# Mutating a nanobody against a Bacteroidales helix-turn-helix protein

The target is a helix-turn-helix protein from Bacteroidales.

Target sequence: MTRIKEILKEKGMTVNQLADMLDISRQALSKQIQGKMLVETAQRIADALSVPMWQLFASPSDIQKADGSLVCPKCGTPLELKIKE

Starting nanobody, numbered sequentially along the chain: QVQLQESGGGLVQAGGSLRLSCAASGRLSSNYYMGWYRQAPGKERELVATIFSDGSTNYADSVRGRFTIARDNAKNTVYLQMNSLNPEDTAVYYCNASSYSPRTGRASDYWGQGTQVTVSS

This is the structural model for those sequences.
Amino acid sequence: MTRIKEILKEKGMTVNQLADMLDISRQALSKQIQGKMLVETAQRIADALSVPMWQLFASPSDIQKADGSLVCPKCGTPLELKIKE
Amino acid sequence: QVQLQESGGGLVQAGGSLRLSCAASGRLSSNYYMGWYRQAPGKERELVATIFSDGSTNYADSVRGRFTIARDNAKNTVYLQMNSLNPEDTAVYYCNASSYSPRTGRASDYWGQGTQVTVSS
């Protein structure tokens, strides 16, 4: 995703090496990091990279719970979009 | 619990060489990756080199061709051979060891205290 490849470069790690650490295929990892990411998936990737989960994302809209709700990438607190009148 | 101890830093003239060592006390034999980072005064800490359990390595562009990272699994030690040093390499060098178990979700991230490398012109 937007920040994961930057973190990989900072850690000197390839996508293949991250996939090996997660014990999944490179193709499965590439699919996980495209688009919006479930919070549980984000936490596993953050743990493997030894970074806080919030570093994986530039925006809260890049992470969600399985029910589609948004979460704060720093703490995982559900976020709500409000339309201002 | 793992402790990392760096050694081999010091003062060296430009063009010279140093070899840093990072000895791990405790259990690191299943470590997925070890590496060296450095931080110069007023700068952010930056990657220097990494080595993975399969022997693959990666280097920052600024050190590629001059530095070599190597691992001695029998001694549980990682080395950084630094050749053709220049004053821009002056920094505190930190050893890092990180692991992750996909079965348990357990992650570990350990850092050494740092060793000073000073390259005089």

Every structure and binding outcome here comes from computation, not measurement.

## Y33L + G105E + A107G

If you tried Y33L + G105E + A107G in the binder, what would you anticipate? An improvement in predicted binding, so this variant becomes the parent sequence.

In CDR1, Leu33 rests against the target's Met13, as tyrosine did. In CDR3, Gly105 only grazed the target's Asp47, whereas Glu105 reaches its Arg44, a natural partner for a negative charge. Gly107 gives up most of alanine's contact with Asp47. The binder's Phe52 also trades the target's Met13 for Asp20 and Met21. No single mutation can claim the gain.

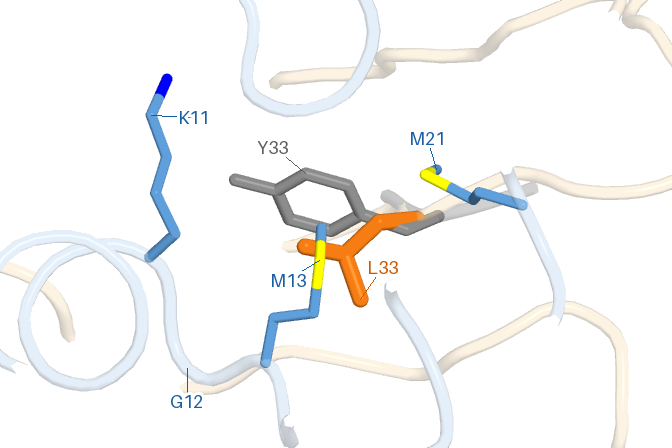
Y33L, with the old side chain gray, the new one orange, and target residues Lys11, Gly12, Met13 and Met21 blue. Only one of the repeated predictions is pictured each time, with dashes for its possible hydrogen bonds; some don't hold up in repeat predictions, and the text doesn't count them.

## S98L

Would S98L make this binder worse or better? Better, by prediction, and Leu98 is carried forward.

Ser98, in CDR3, hardly reached the target's Met21 and Ser50. Leucine settles against the target's Leu49 and Ser50, so a longer, nonpolar side chain probably fills space that serine left open.

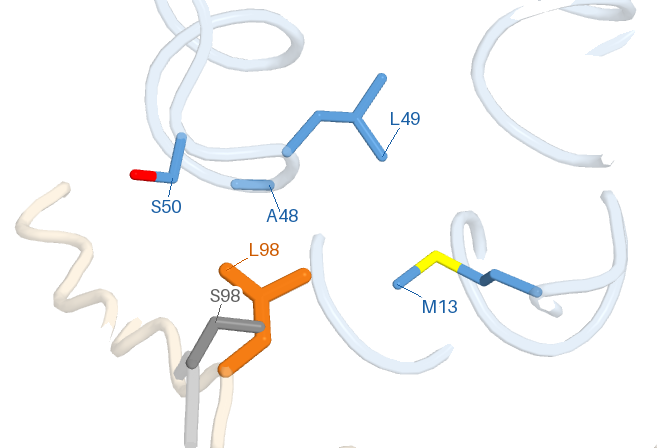
S98L with target residues Met13, Ala48, Leu49 and Ser50.

## F52A

Does F52A impair binding? Yes, predicted binding is severely impaired, and the parent sequence stays.

The ring of Phe52, in CDR2, lies across the target's Gln17, Asp20 and Met21. Alanine reaches only Gln17. Since nothing else is mutated, the lost coverage of this target helix is the likely cause.

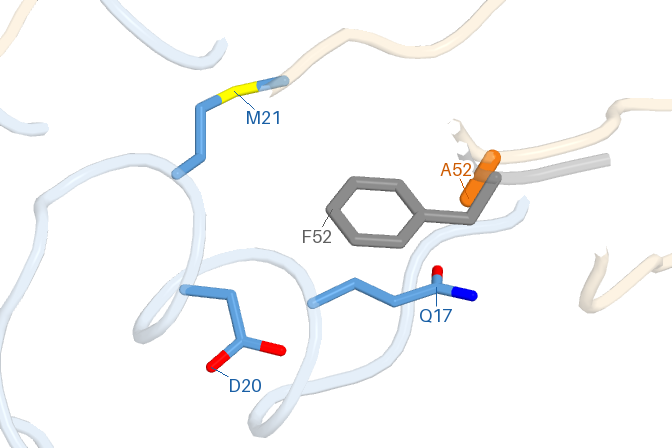
F52A with target residues Gln17, Asp20 and Met21.

## Y100W + P102F

What consequence does Y100W + P102F have? Modelled binding becomes much weaker, and both mutations are dropped.

In CDR3, Trp100 keeps tyrosine's contacts with the target's Met21, Leu22, Asp47 and Ala48, even adding a hydrogen bond to the Met21 backbone. But Phe102 finds no stable partner where proline touched the target's Leu22 and Asp23, and the binder's Glu105 leaves the target's Arg44. These losses may outweigh the new bonding.

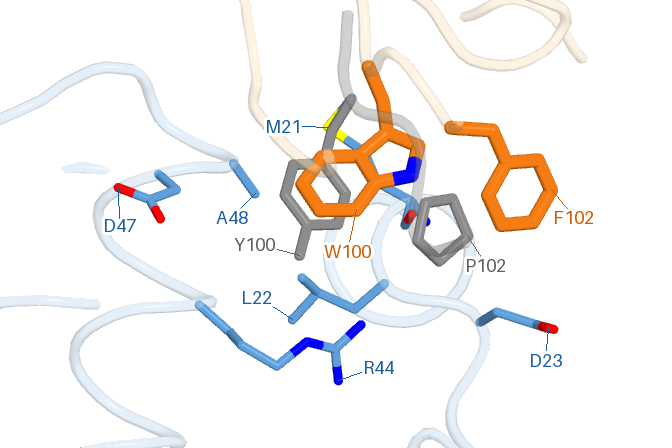
Y100W + P102F with target residues Met21, Leu22, Asp23, Asp47 and Ala48.

## F52R + G107S

How would you sum up the predicted effect of F52R + G107S? A steep decline, so neither is kept.

The variant has no reliable pose from which to read new contacts. Arginine might seem suited to the target's Asp20, but it replaces the nonpolar ring that also covered Met21. Serine adds a side chain near the target's Asp47. Either could be responsible.

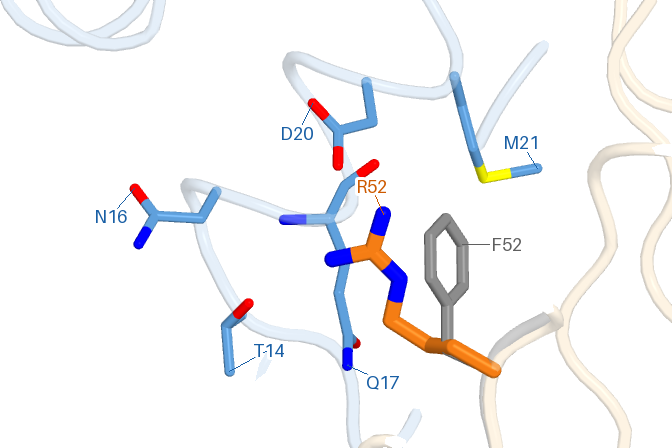
F52R laid onto the parent's pose, with target residues Gln17, Asp20 and Met21.

## L33W + Y100R + E105D

What happens to binding with L33W + Y100R + E105D? It is predicted to fall sharply, and the parent sequence stands.

No dependable pose emerges. Tryptophan may crowd the target's Met13, arginine brings charge to the largely nonpolar patch under Tyr100, and aspartate may be too short for the salt bridge that Glu105 makes with the target's Arg44.

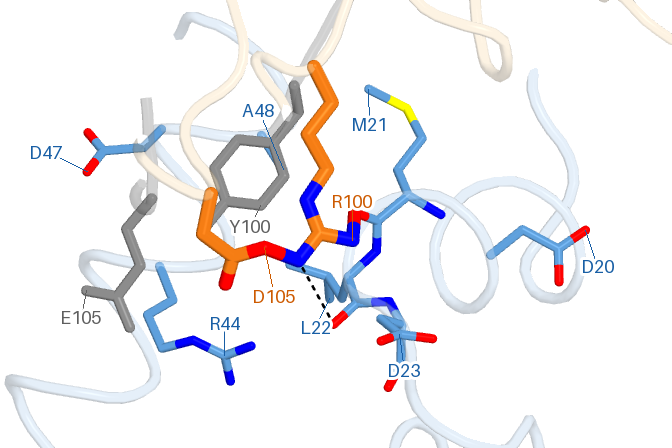
Y100R + E105D with target residues Met21, Leu22, Arg44, Asp47 and Ala48.

## S56T + N58W + Y100N

What would you expect from S56T + N58W + Y100N? A large decline in computed binding, so all three are discarded.

In the parent's CDR2, Ser56 hydrogen-bonds to the target's Gln17 and Asn58 lies against its Gly12. The variant cannot be placed with confidence. Small, polar Asn100 probably covers less than tyrosine did, though added bulk at 56 and 58 could also matter.

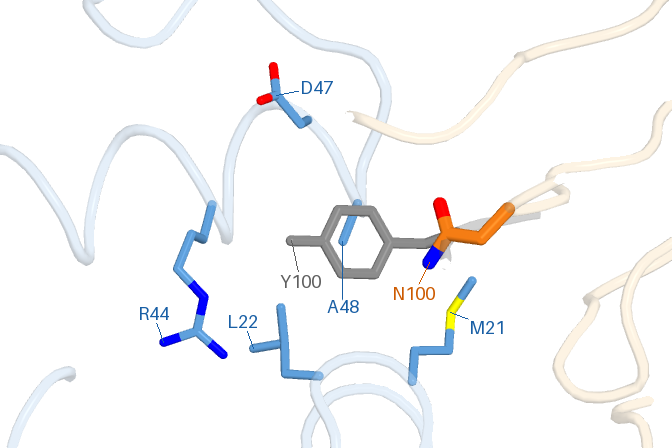
Y100N laid onto the parent's pose, with target residues Met21, Leu22, Asp47 and Ala48.

## L33G + L98Y + E105G

Would L33G + L98Y + E105G make the binder worse or better? Far worse, in the prediction, and none is retained.

Here too the pose is uncertain. The glycines remove the side chains that met the target's Met13 and Arg44, while tyrosine may be too large for leucine's place beside the target's Leu49 and Ser50.

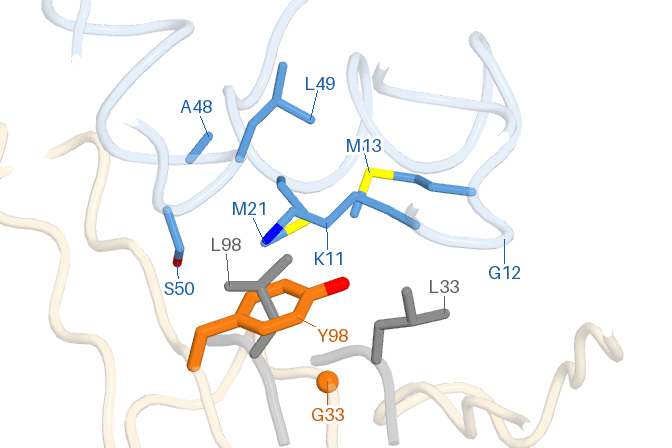
L98Y + L33G with target residues Met13, Met21, Leu49 and Ser50.

## S56K + Y100M

Does S56K + Y100M impair binding? Yes, modelled binding suffers badly, so the parent sequence remains.

Lys56 only brushes the target's Gln17, where serine made a hydrogen bond. Met100 holds the target's Met21 and Ala48 but lets go of Leu22 and Asp47, and the binder's Glu105 loses the target's Arg44. A flexible nonpolar chain may be a poor substitute for a broad ring, although the lost hydrogen bond offers another explanation.

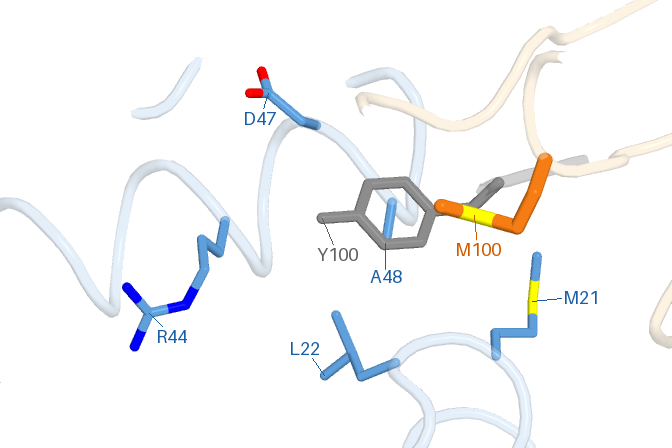
Y100M with target residues Met21, Leu22, Asp47 and Ala48.

## Y100R + P102N

What does Y100R + P102N do to binding? It becomes much weaker by prediction, and the pair is set aside.

Arg100 merely skims the patch that tyrosine covered, perhaps because its positive charge suits neither the nonpolar surface nor the target's nearby Arg44. Asn102 fails to replace proline's contacts with the target's Leu22 and Asp23, and the binder's Glu105 again disengages.

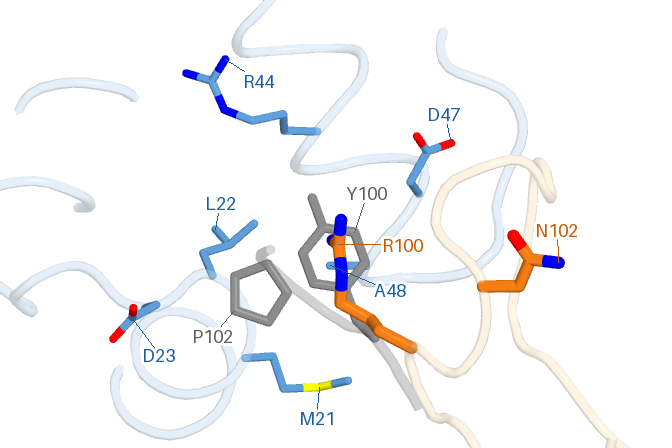
Y100R + P102N with target residues Met21, Leu22, Asp23, Arg44 and Asp47.

## T50I + Y100F + D109F

What follows from T50I + Y100F + D109F? A large predicted decline, leaving the parent sequence in place.

There is no trustworthy pose, but each mutation removes a polar group. Thr50, in CDR2, hydrogen-bonded to the target's Gly12 backbone, and Asp109, in CDR3, to its Ser50. Phe100 lacks only tyrosine's hydroxyl, whose importance this combination cannot establish.

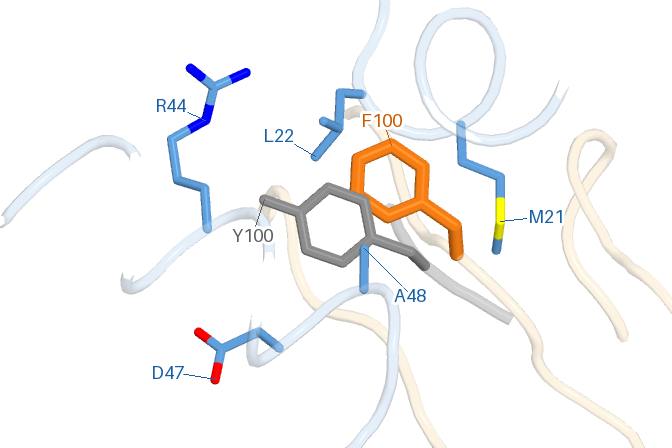
Y100F laid onto the parent's pose, with target residues Met21, Leu22, Asp47 and Ala48.

## N58T + P102R

What happens to binding in the N58T + P102R variant? It is predicted to go up, and this becomes the parent sequence.

Thr58 keeps asparagine's contact with the target's Gly12. Arg102 gives up proline's contact with the target's Leu22, but stays against Asp23 and hydrogen-bonds to the Asp20 backbone. A long, positive side chain plausibly suits this acidic edge. The binder's Arg106 also gains a salt bridge with the target's Asp47, and Gly107 a backbone-to-backbone hydrogen bond with the same residue. The two mutations' contributions cannot be separated.

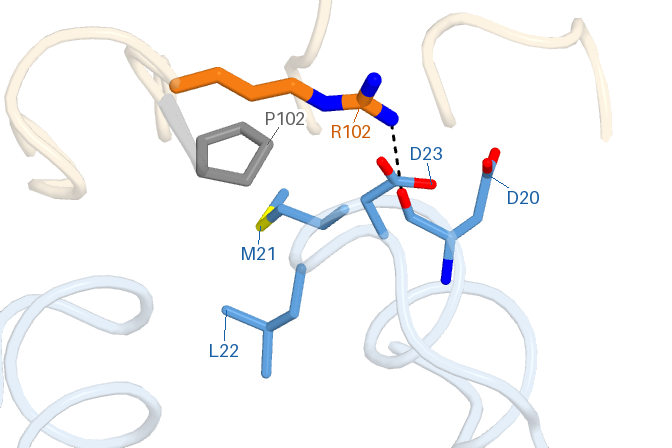
P102R with target residues Asp20, Met21, Leu22 and Asp23.

## F52N + Y100W + R102H

If you tried F52N + Y100W + R102H, what would you anticipate? A steep decline in modelled binding, so none carries forward.

No convincing pose is found. Asn52 removes the ring whose loss was costly with F52A, Trp100 enlarges the ring over the target's Met21, and His102 may not reach the Asp20 backbone as arginine does.

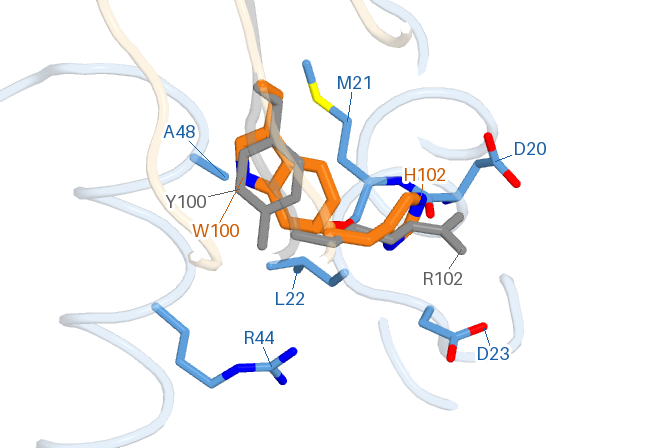
Y100W + R102H with target residues Asp20, Met21, Leu22, Asp23 and Ala48.

## L28I + D109W

Would L28I + D109W make the binder worse or better? Better, as computed, and both join the parent sequence.

Position 28, in CDR1, has no lasting target contact before or after. Asp109 by now only grazes the target's Lys11 and Ser50, whereas Trp109 lies against Lys11 and hydrogen-bonds to the Leu49 backbone. Tryptophan offers both a broad face and an NH donor, which may explain the gain, although it is not tested alone. The binder's Tyr32, Leu98 and Arg102 also engage the target's Met21, with Leu98 leaving Leu49.

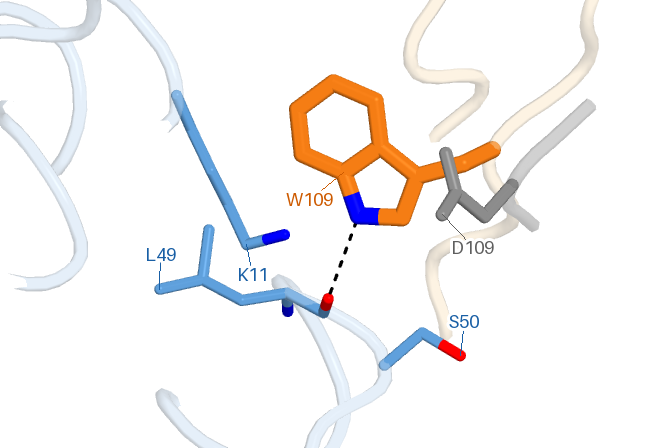
D109W with target residues Lys11, Leu49 and Ser50.

## T50A + R102P

Does T50A + R102P impair binding? Yes, heavily in the prediction, and both are rejected.

The variant's placement is unreliable. Alanine lacks the hydroxyl that Thr50 can offer the target's Gly12, and proline cannot donate arginine's hydrogen bonds to the target's Asp20 and Met21 backbone. Earlier parents tolerated Pro102, which casts some suspicion on T50A.

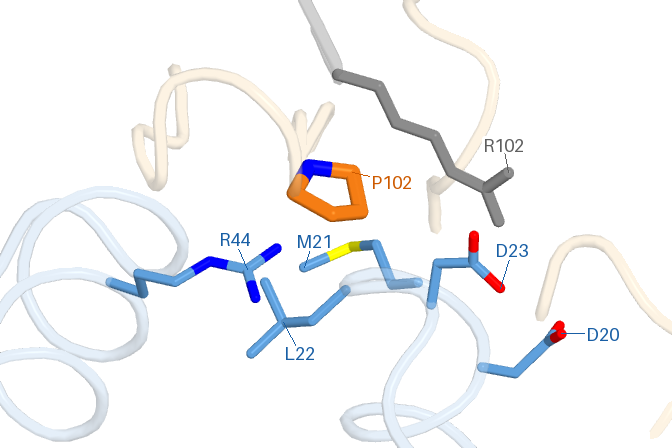
R102P laid onto the parent's pose, with target residues Asp20, Met21 and Asp23.

## Y32H + L33F

What consequence does Y32H + L33F have? Predicted binding becomes far weaker, so the parent sequence is unchanged.

His32 loses tyrosine's contact with the target's Met21. Phe33 touches the target's Gly12 as well as Met13, but the pose shifts: the binder's Tyr100 leaves the target's Leu22, and Arg102 loses Met21 and Asp23. The larger ring may push the binder out of position.

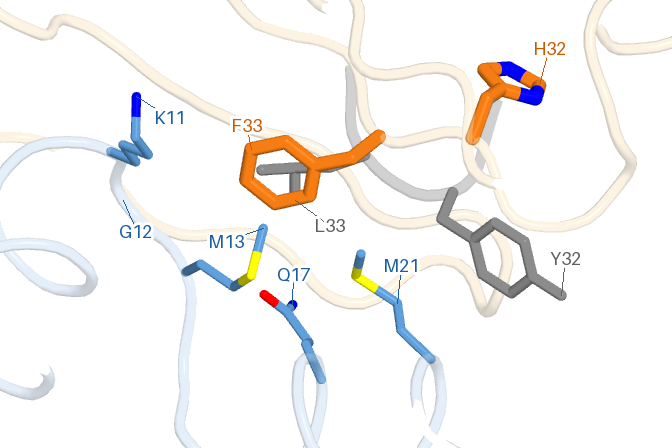
L33F + Y32H with target residues Gly12, Met13 and Met21.

## S56D + G107A

How would you briefly describe the effect of S56D + G107A? A large decline in computed binding, and neither is adopted.

The pose is again unresolved. Aspartate may disturb Ser56's hydrogen bond to the target's Gln17. Alanine, though present in the starting design, may hinder the backbone bond that Gly107 now makes with the target's Asp47.

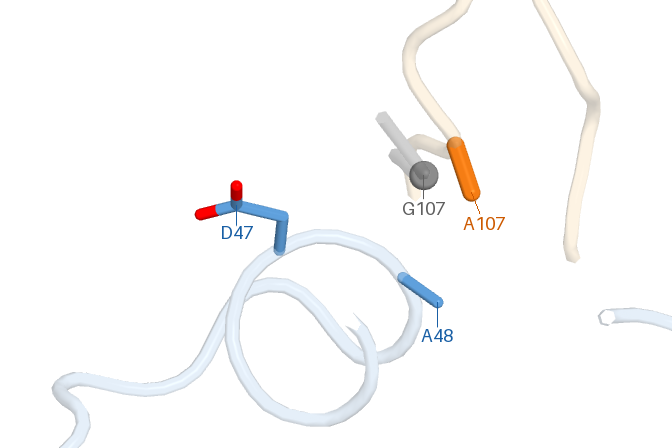
G107A laid onto the parent's pose, with target residues Asp47 and Ala48.

## What this target wants from a binder

The best design carries L28I + Y33L + N58T + S98L + P102R + G105E + A107G + D109W. It is predicted to bind far better than the start, with a confidently modelled interface.

Final sequence: QVQLQESGGGLVQAGGSLRLSCAASGRISSNYLMGWYRQAPGKERELVATIFSDGSTTYADSVRGRFTIARDNAKNTVYLQMNSLNPEDTAVYYCNALSYSRRTERGSWYWGQGTQVTVSS

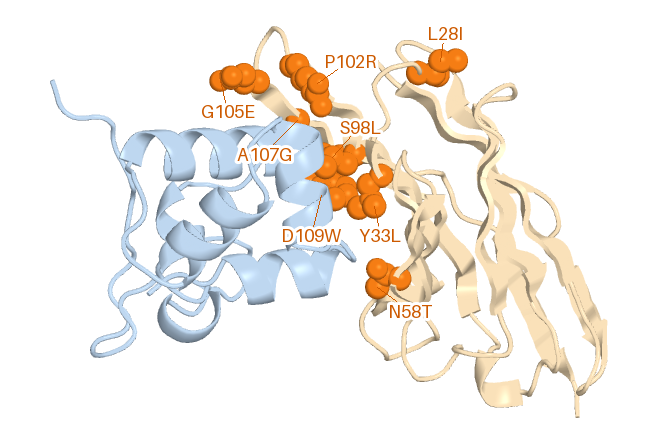
The final complex, with the target pale blue, the binder pale orange, and side chains that differ from the start as orange spheres.

The predictions favor aromatic and nonpolar cover around the target's Met21, supplied by the binder's Tyr32, Leu98 and Tyr100, with Phe52 alongside on the target's Gln17 and Asp20. Single mutations directly support Phe52 and Leu98; the other preferences rest on combinations. Near the target's Gly12 and Met13, modest side chains fare best: Leu33, Thr50 and Thr58, with Ser56 bonding to its Gln17.

Around that center, the predictions favor complementary charges and backbone hydrogen bonds. The binder's Glu105 pairs with the target's Arg44, Arg106 and Gly107 with its Asp47, Arg102 with the backbone of its Asp20 and Met21, and Trp109 with its Lys11 and Leu49.

They argue against replacing the binder's Phe52 or Tyr100, removing the hydroxyl at 50, putting charge at 56, or adding bulk at 33 or 107.